Minibinder design against a DUF374 domain-containing protein

The target was a DUF374 domain-containing protein from Alphaproteobacteria.

Target sequence: MKAKNIKINKMIKPYIKRIVKLKFFRNFLCFIAANYIRLVYYSSSWELIGFEDPSRYIDNKKPFIIAFWHGRLLMLPFVWDKKKLLHLLISRHNDGELISKTVKYFGLRSVRGSTKKGGAEALRNMVRFLRSGDWVGISPDGPHGPRMEASEGIAHVSRLANVPIFPIVYSSNKFKTLNTWDRFLIPFPFCKGVFIWGDEISPPKSSSENDIEFTRKRVELELNKISTLADKKFIKFSKKNNE

Starting binder: QKTKSEKFDEYFDKIAEDPSDPKTKKIRKIAKEIFNLLFGDDDGGDDDGVIKFLVILLYIFLEM

Folding the sequences together gives this model.
């Protein structure tokens, strides 16, 4: 019996060790990422612009949708009040699992969805969370772009939940941009940064194609406007001329 | 089909702002040495998300 148990342990132990090592390594990477985000925030100075209207909604327990470009996701954990639940729409792909684990360190929740499976269900779940008194975050150019072009999904969620959309962006004077489709912007520690909330965007008046398109276009234009404003605070003239 | 070393090269060249820049080439070399140390004997399956995440972390930390 004891020798038989030792033989079974020898057969299974390499697989268990491999599984535990992979899970530990994934958790470790998410922990490192979360602490990088904390380091950037607490080592840096941040200006907050345009929070007056969003703060009134939060103080009055009135939910809204946070809109952000996919490439401006990293610093979002620090624009949000931990006392209110925020649900982010995150891809079901492996990248999304790591992002979901990372934002959980900041008390953020995630709704997992994809364009092929669970996309409509994910949007319905976001409407349900909004109707229950929680907040949601949506990147209208995600998960696959094109970059800085809004899809209609955010307008449909806004209409069905009857809640406004507030755009948000961050930028800084020291950063690196990944050469990915979303130009993912990663601020360095010891920087000067800004958070800019855009103007309130009312829900579509109806489900008509024109009303949905109007709101979709307002989201896209407002996000692009505040992205330009945020980046201009830190752009040198020579760098600006080359963009 | 692709080795972990080939996946590293693919992801690093994809995410780096300018892969041909001499400073970036230095960072790539150091990042690849660290990556190989961490994944040397462990073939852990094909977790592309973990490899990509680690490549990004290495790139950012070495750029700092």
């Amino acid at each position: 019996m004891k020798a038989k148990n030792i033989k079974i342990n020898k057969m299974i132990k390499p697989y268990i060790k491999r599984i535990v090592k992979l899970k530990f390594f994934r958790n470790f990477l998410c922990f490192i990422a979360a602490n990088y985000i904390r380091l950037v925030y607490y080592s840096s100075s941040w200006e907050l612009i345009g929070f007056e209207d969003p703060s009134r909604y939060i103080d009055n327990k009135k939910p809204f949708i946070i809109a952000f470009w996919h490439g401006r996701l990293l610093m979002l954990p620090f624009v949000w009040d931990k006392k209110k639940l925020l649900h982010l729409l995150i891809s079901r792909h492996n990248d999304g699992e790591l992002i979901s684990k990372t934002v959980k360190y900041f008390g953020l929740r995630s709704v997992r969805g994809s364009t092929k499976k669970g996309g409509a269900e994910a949007l319905r779940n976001m409407v349900r969370f909004l109707r229950s008194g929680d907040w949601v975050g949506i990147s209208p150019d995600g998960p696959h772009g094109p970059r800085m072009e809004a899809s209609e999904g955010i307008a449909h969620v806004s209409r069905l939940a009857n809640v406004p959309i507030f755009p948000i962006v961050y930028s800084s004077n020291k950063f690196k941009t990944l050469n990915t489709w979303d130009r993912f912007l990663i601020p360095f520690p010891f920087c000067k940064g800004v958070f800019i909330w855009g103007d309130e965007i009312s829900p579509p008046k109806s489900s008509s194609e024109n009303d949905i398109e109007f709101t979709r276009k307002r989201v896209e234009l407002e996000l692009n406007k505040i992205s330009t404003l945020a980046d201009k605070k830190f752009i040198k003239f020579s760098k600006k001329n080359n963009e | 089909q692709k080795t972990k070393s080939e996946k590293f090269d693919e992801y690093f060249d994809k995410i780096a702002e300018d892969p041909s820049d001499p400073k970036t080439k230095k960072i790539r070399k150091i990042a690849k040495e660290i990556f190989n140390l961490l994944f040397g004997d462990d073939d852990g399956g094909d977790d592309d998300g973990v490899i990509k995440f680690l490549v990004i972390l290495l790139y950012i930390f070495l750029e700092m």

All structures and effects on binding described here were computed, not measured.

The first mutant, E17R, D47S, I60M and F61P, was predicted to bind much more weakly than the starting binder, which remained the parent. No reliable pose emerged. In the parent, E17 and D47 formed salt bridges with target K176 and R26, while I60 and F61 in helix 3 lay against target Y36. Losing both acids and putting proline in a helix could each have hurt.

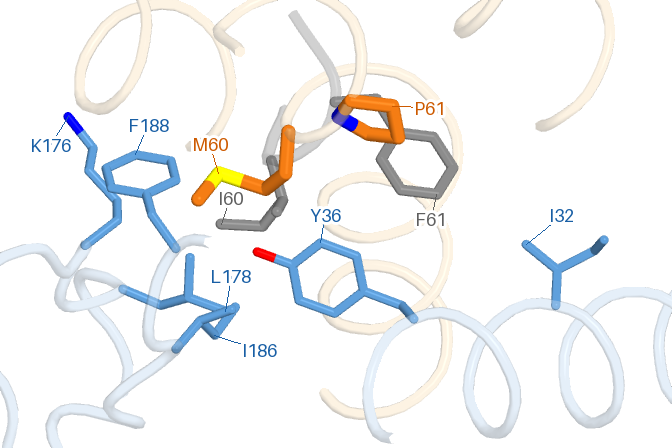
I60M and F61P near target I32, Y36 and I186, with old side chains gray, new ones orange and target residues blue. Throughout, dashed lines are the polar contacts of just the one model drawn; some don't hold up in repeat predictions, and the text doesn't count them.

D42G, V50A, L54R and E63D had a strongly negative predicted effect, leaving no dependable pose. V50 and L54 in helix 3 had covered target F25, with L54 also reaching target L29. Alanine offers less surface, and arginine brings charge to a hydrophobic patch. The shorter D63 may also have missed the salt bridge E63 made with target K176.

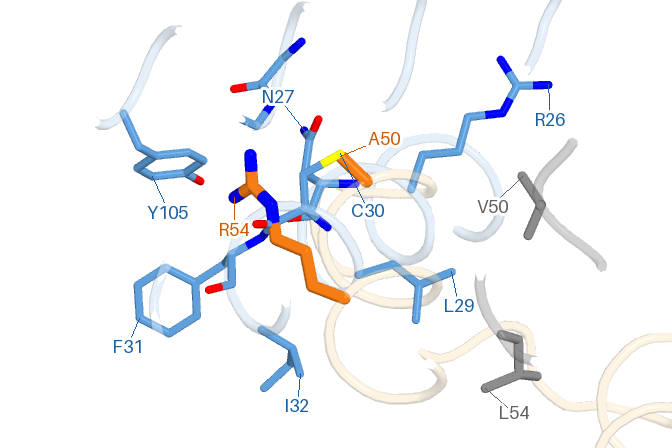
L54R and V50A overlaid on the parent's pose, near target R26 and L29.

With I15L and F61Y, the binder was far less likely to bind, by the model, and could not be placed with confidence. I15 in helix 1 had made a backbone hydrogen bond with target N179, and F61 had rested on target I32 and Y36. Tyrosine's hydroxyl may fit poorly there, or leucine may have shifted the backbone.

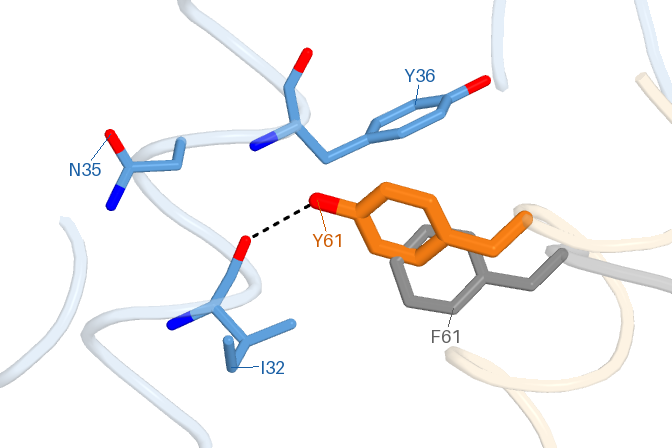
F61Y beside target I32, N35 and Y36.

I15F with E17D was inferior by the score, and its pose was uncertain. A bulky ring at 15 could have disturbed the hydrogen bond to target N179, while the shorter acid at loop position 17 may have struggled to reach target K176.

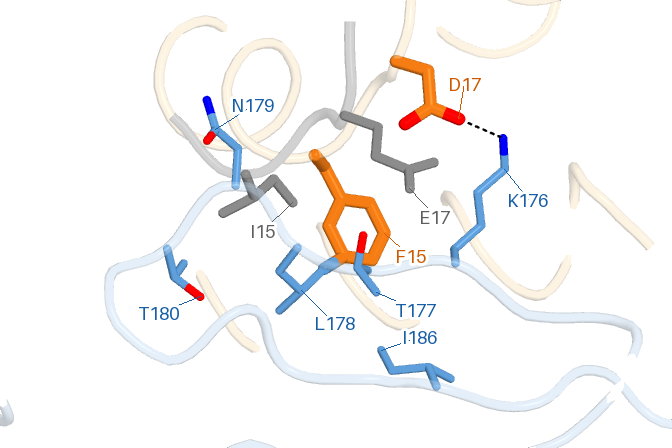
I15F and E17D near target K176, L178 and N179.

F39I and D42I were predicted to improve binding, and this mutant became the parent. F39 in helix 2 had leaned on target F25, whereas I39 had no consistent contact. Loop residue D42 had made no lasting contact, but I42 settled against target L22. Replacing a charge with a nonpolar group beside that leucine plausibly helped, though neither swap was made alone.

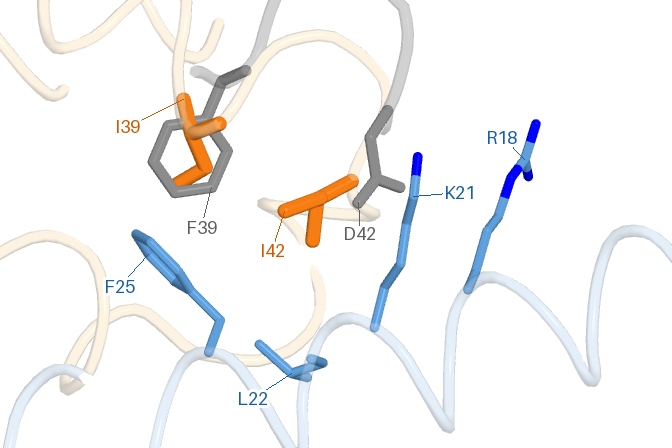
D42I and F39I near target L22 and F25.

L38E and D46Q were predicted to impair binding severely, and no trustworthy pose was found. L38 in helix 2 had sat against target F25, while loop residue D46 only grazed target N94. A carboxylate beside the aromatic ring seemed the likelier cause.

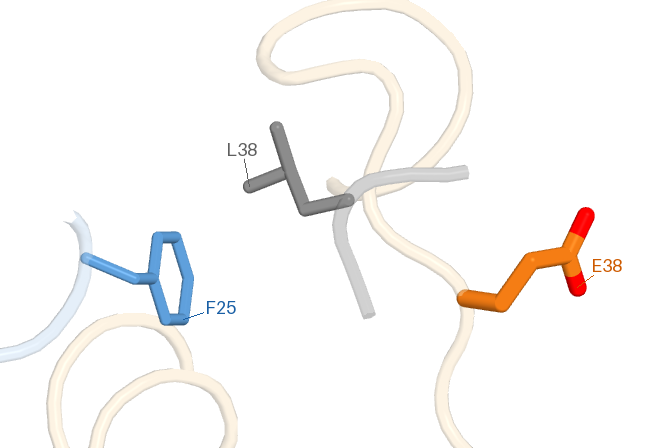
L38E overlaid on the parent's pose, beside target F25.

The mutant carrying F53L and E63W was predicted to bind more tightly and replaced the parent. In helix 3, L53 kept the phenylalanine's contacts with target L29 and L98 but no longer reached target A33. W63 still lay against target K176 and F188, without the salt bridge. Elsewhere, I15 gained packing on target L178 and D46 a backbone hydrogen bond to target N94, while E17 stopped packing on target K176 and L57 on target A33. The smaller leucine may have let the binder settle differently, but the contacts gave no clear cause.

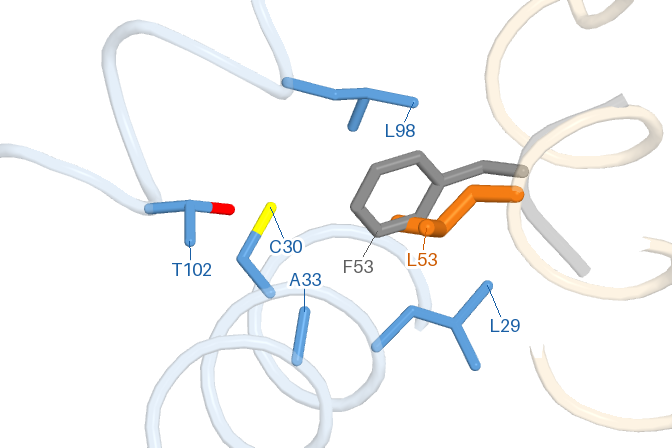
F53L near target L29, A33 and L98.

For D13N with I39F, the predicted effect was negative. Position 13 in helix 1 had no stable contact with either side chain. I39 had only brushed target F25, and both the restored F39 and its neighbor L38 now packed against it. These added contacts did not explain the decline, and the parent was kept.

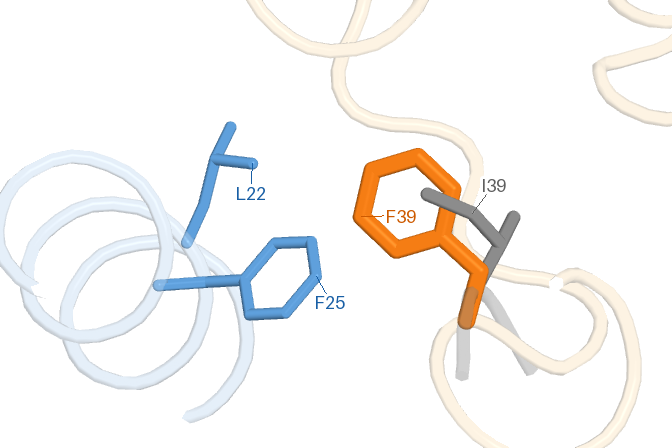
I39F near target L22 and F25.

A16V and T24V left predicted binding essentially unchanged and were not adopted. Loop position 16 just skimmed target N179 as either alanine or valine, and position 24 in helix 2 had no regular contact. L38 gained packing on target F25 while E17 lost its salt bridge with target K176, changes that may have offset each other.

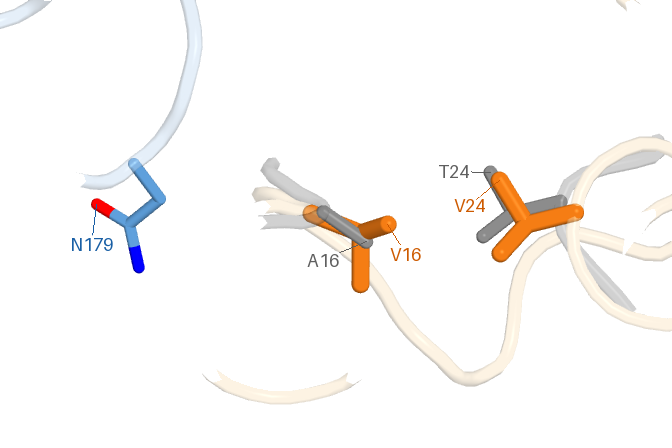
A16V and T24V, with target N179.

K14R with Y59K was far inferior by the score and gave no convincing pose. K14 in helix 1 had only lightly touched target N179 and T180, but Y59 in helix 3 had lain across target K176 and L178. Lysine at 59 removed that ring and put a positive charge near another, probably the more damaging change.

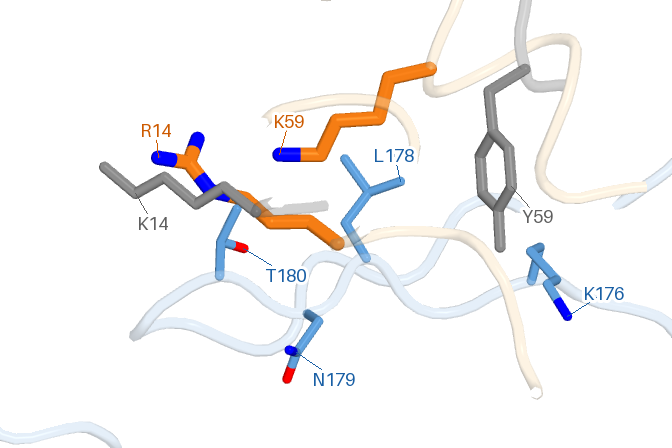
Y59K and K14R overlaid on the parent's pose, near target K176, L178 and N179.

L53F and L54W made binding much less likely, by the model, with no reliable pose. Both leucines had pressed on target L29, with L53 also meeting target L98 and L54 target F25. Since the starting binder had accommodated F53, suspicion fell on the bulk of tryptophan, or on crowding between adjacent rings.

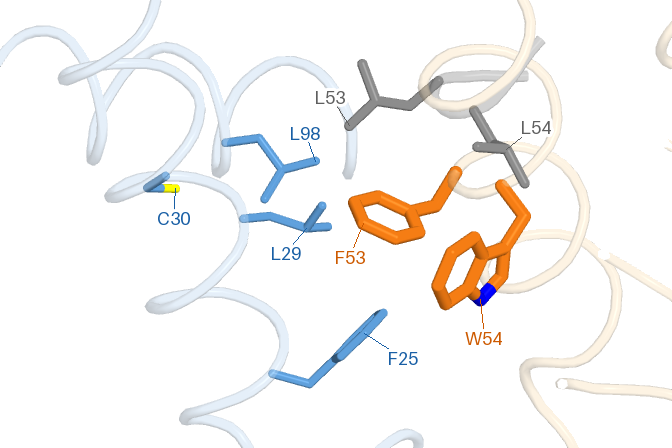
L53F and L54W near target F25, L29 and L98.

The predicted effect of I15V, A16M, D43Q and F61H was strongly negative, and the pose was again unresolved. Valine shortened the side chain that met target L178, and histidine put a polar ring where F61 had met target I32 and Y36. Either could have mattered. In the loops, A16 had grazed target N179, and D43 had made a backbone hydrogen bond to target R18.

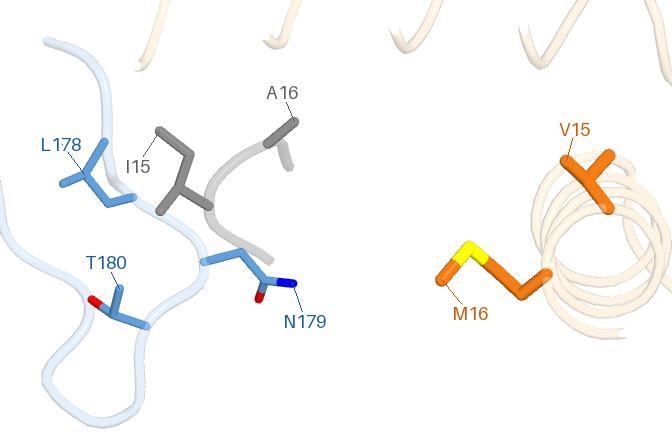
I15V and A16M overlaid on the parent's pose, near target L178 and N179.

A mutant with I15L and I60E was predicted to bind far more weakly and lacked a credible pose. I60 had nestled against target Y36, K176 and I186. Despite the nearby lysine, burying a glutamate in this largely nonpolar site was probably costly. I15L, present in an earlier losing mutant too, may have contributed.

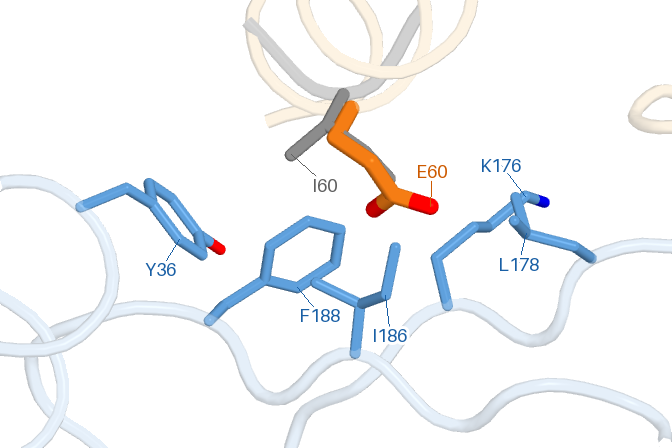
I60E overlaid on the parent's pose, near target Y36, K176 and I186.

D13N, A16V, V55T and W63E together were superior by the score and were carried forward. E63 retained the packing on target K176 and F188 and restored the salt bridge to that lysine. N13 and helix 3 residue T55, like their predecessors, had no persistent contact, and V16 still only brushed target N179. K14 gained a backbone hydrogen bond to target N179 and L57 regained target A33, while E17 lost its salt bridge and D46 its hydrogen bond. The restored charge pair may have helped, but no swap was isolated, and tryptophan at 63 had also appeared in an improved mutant.

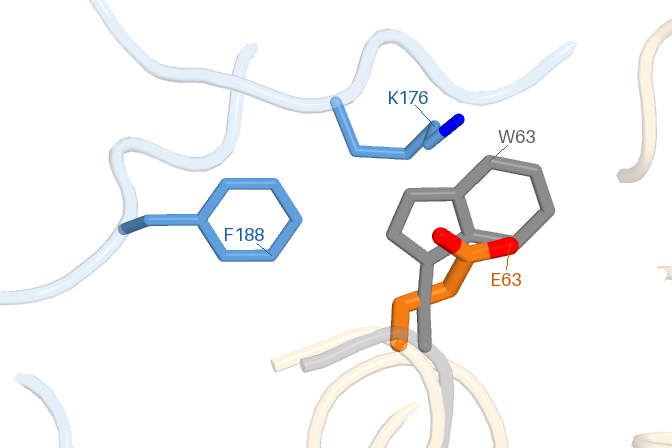
W63E beside target K176 and F188.

L57H and E63R were predicted to impair binding heavily, with no dependable pose, so the parent stood. L57 in helix 3 had filled a nonpolar patch of target L29, I32 and A33, a poor setting for histidine. Arginine at 63 probably turned attraction to target K176 into repulsion.

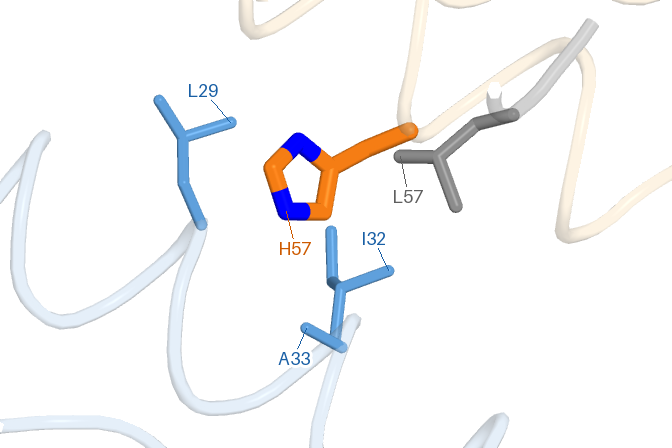
L57H near target L29, I32 and A33.

The best design differed from the start by D13N, A16V, F39I, D42I, F53L and V55T. It was far superior by the score, with a confidently predicted interface.

Final binder: QKTKSEKFDEYFNKIVEDPSDPKTKKIRKIAKEIFNLLIGDIDGGDDDGVIKLLTILLYIFLEM

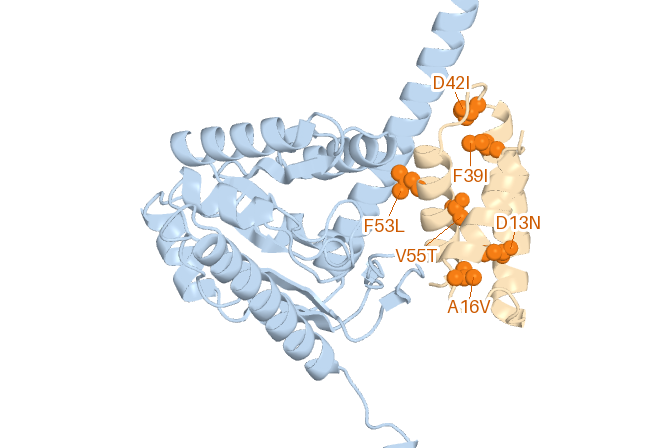
The final complex, with the target pale blue, the binder pale orange and side chains changed from the start as orange spheres.

The predictions favored a hydrophobic face on binder helix 3. V50, L53, L54 and L57 covered the patch formed by target F25, L29, I32, A33 and L98, with I39 and I42 also meeting target F25. I56, Y59, I60, F61 and M64 extended the nonpolar and aromatic packing across target Y36, L178, I186 and F188. Around this core, binder D47, K52 and E63 paired with target R26, D95 and K176, and K14 and I15 made backbone hydrogen bonds to target N179.

Because swaps always came in combination, the lessons for single positions are inferences. The model favored keeping I15, L54 and F61, as even similar replacements appeared only in losing mutants. It also favored avoiding charge at 38, 54, 59 and 60, histidine at 57, and a positive residue at 17 or 63 facing target K176.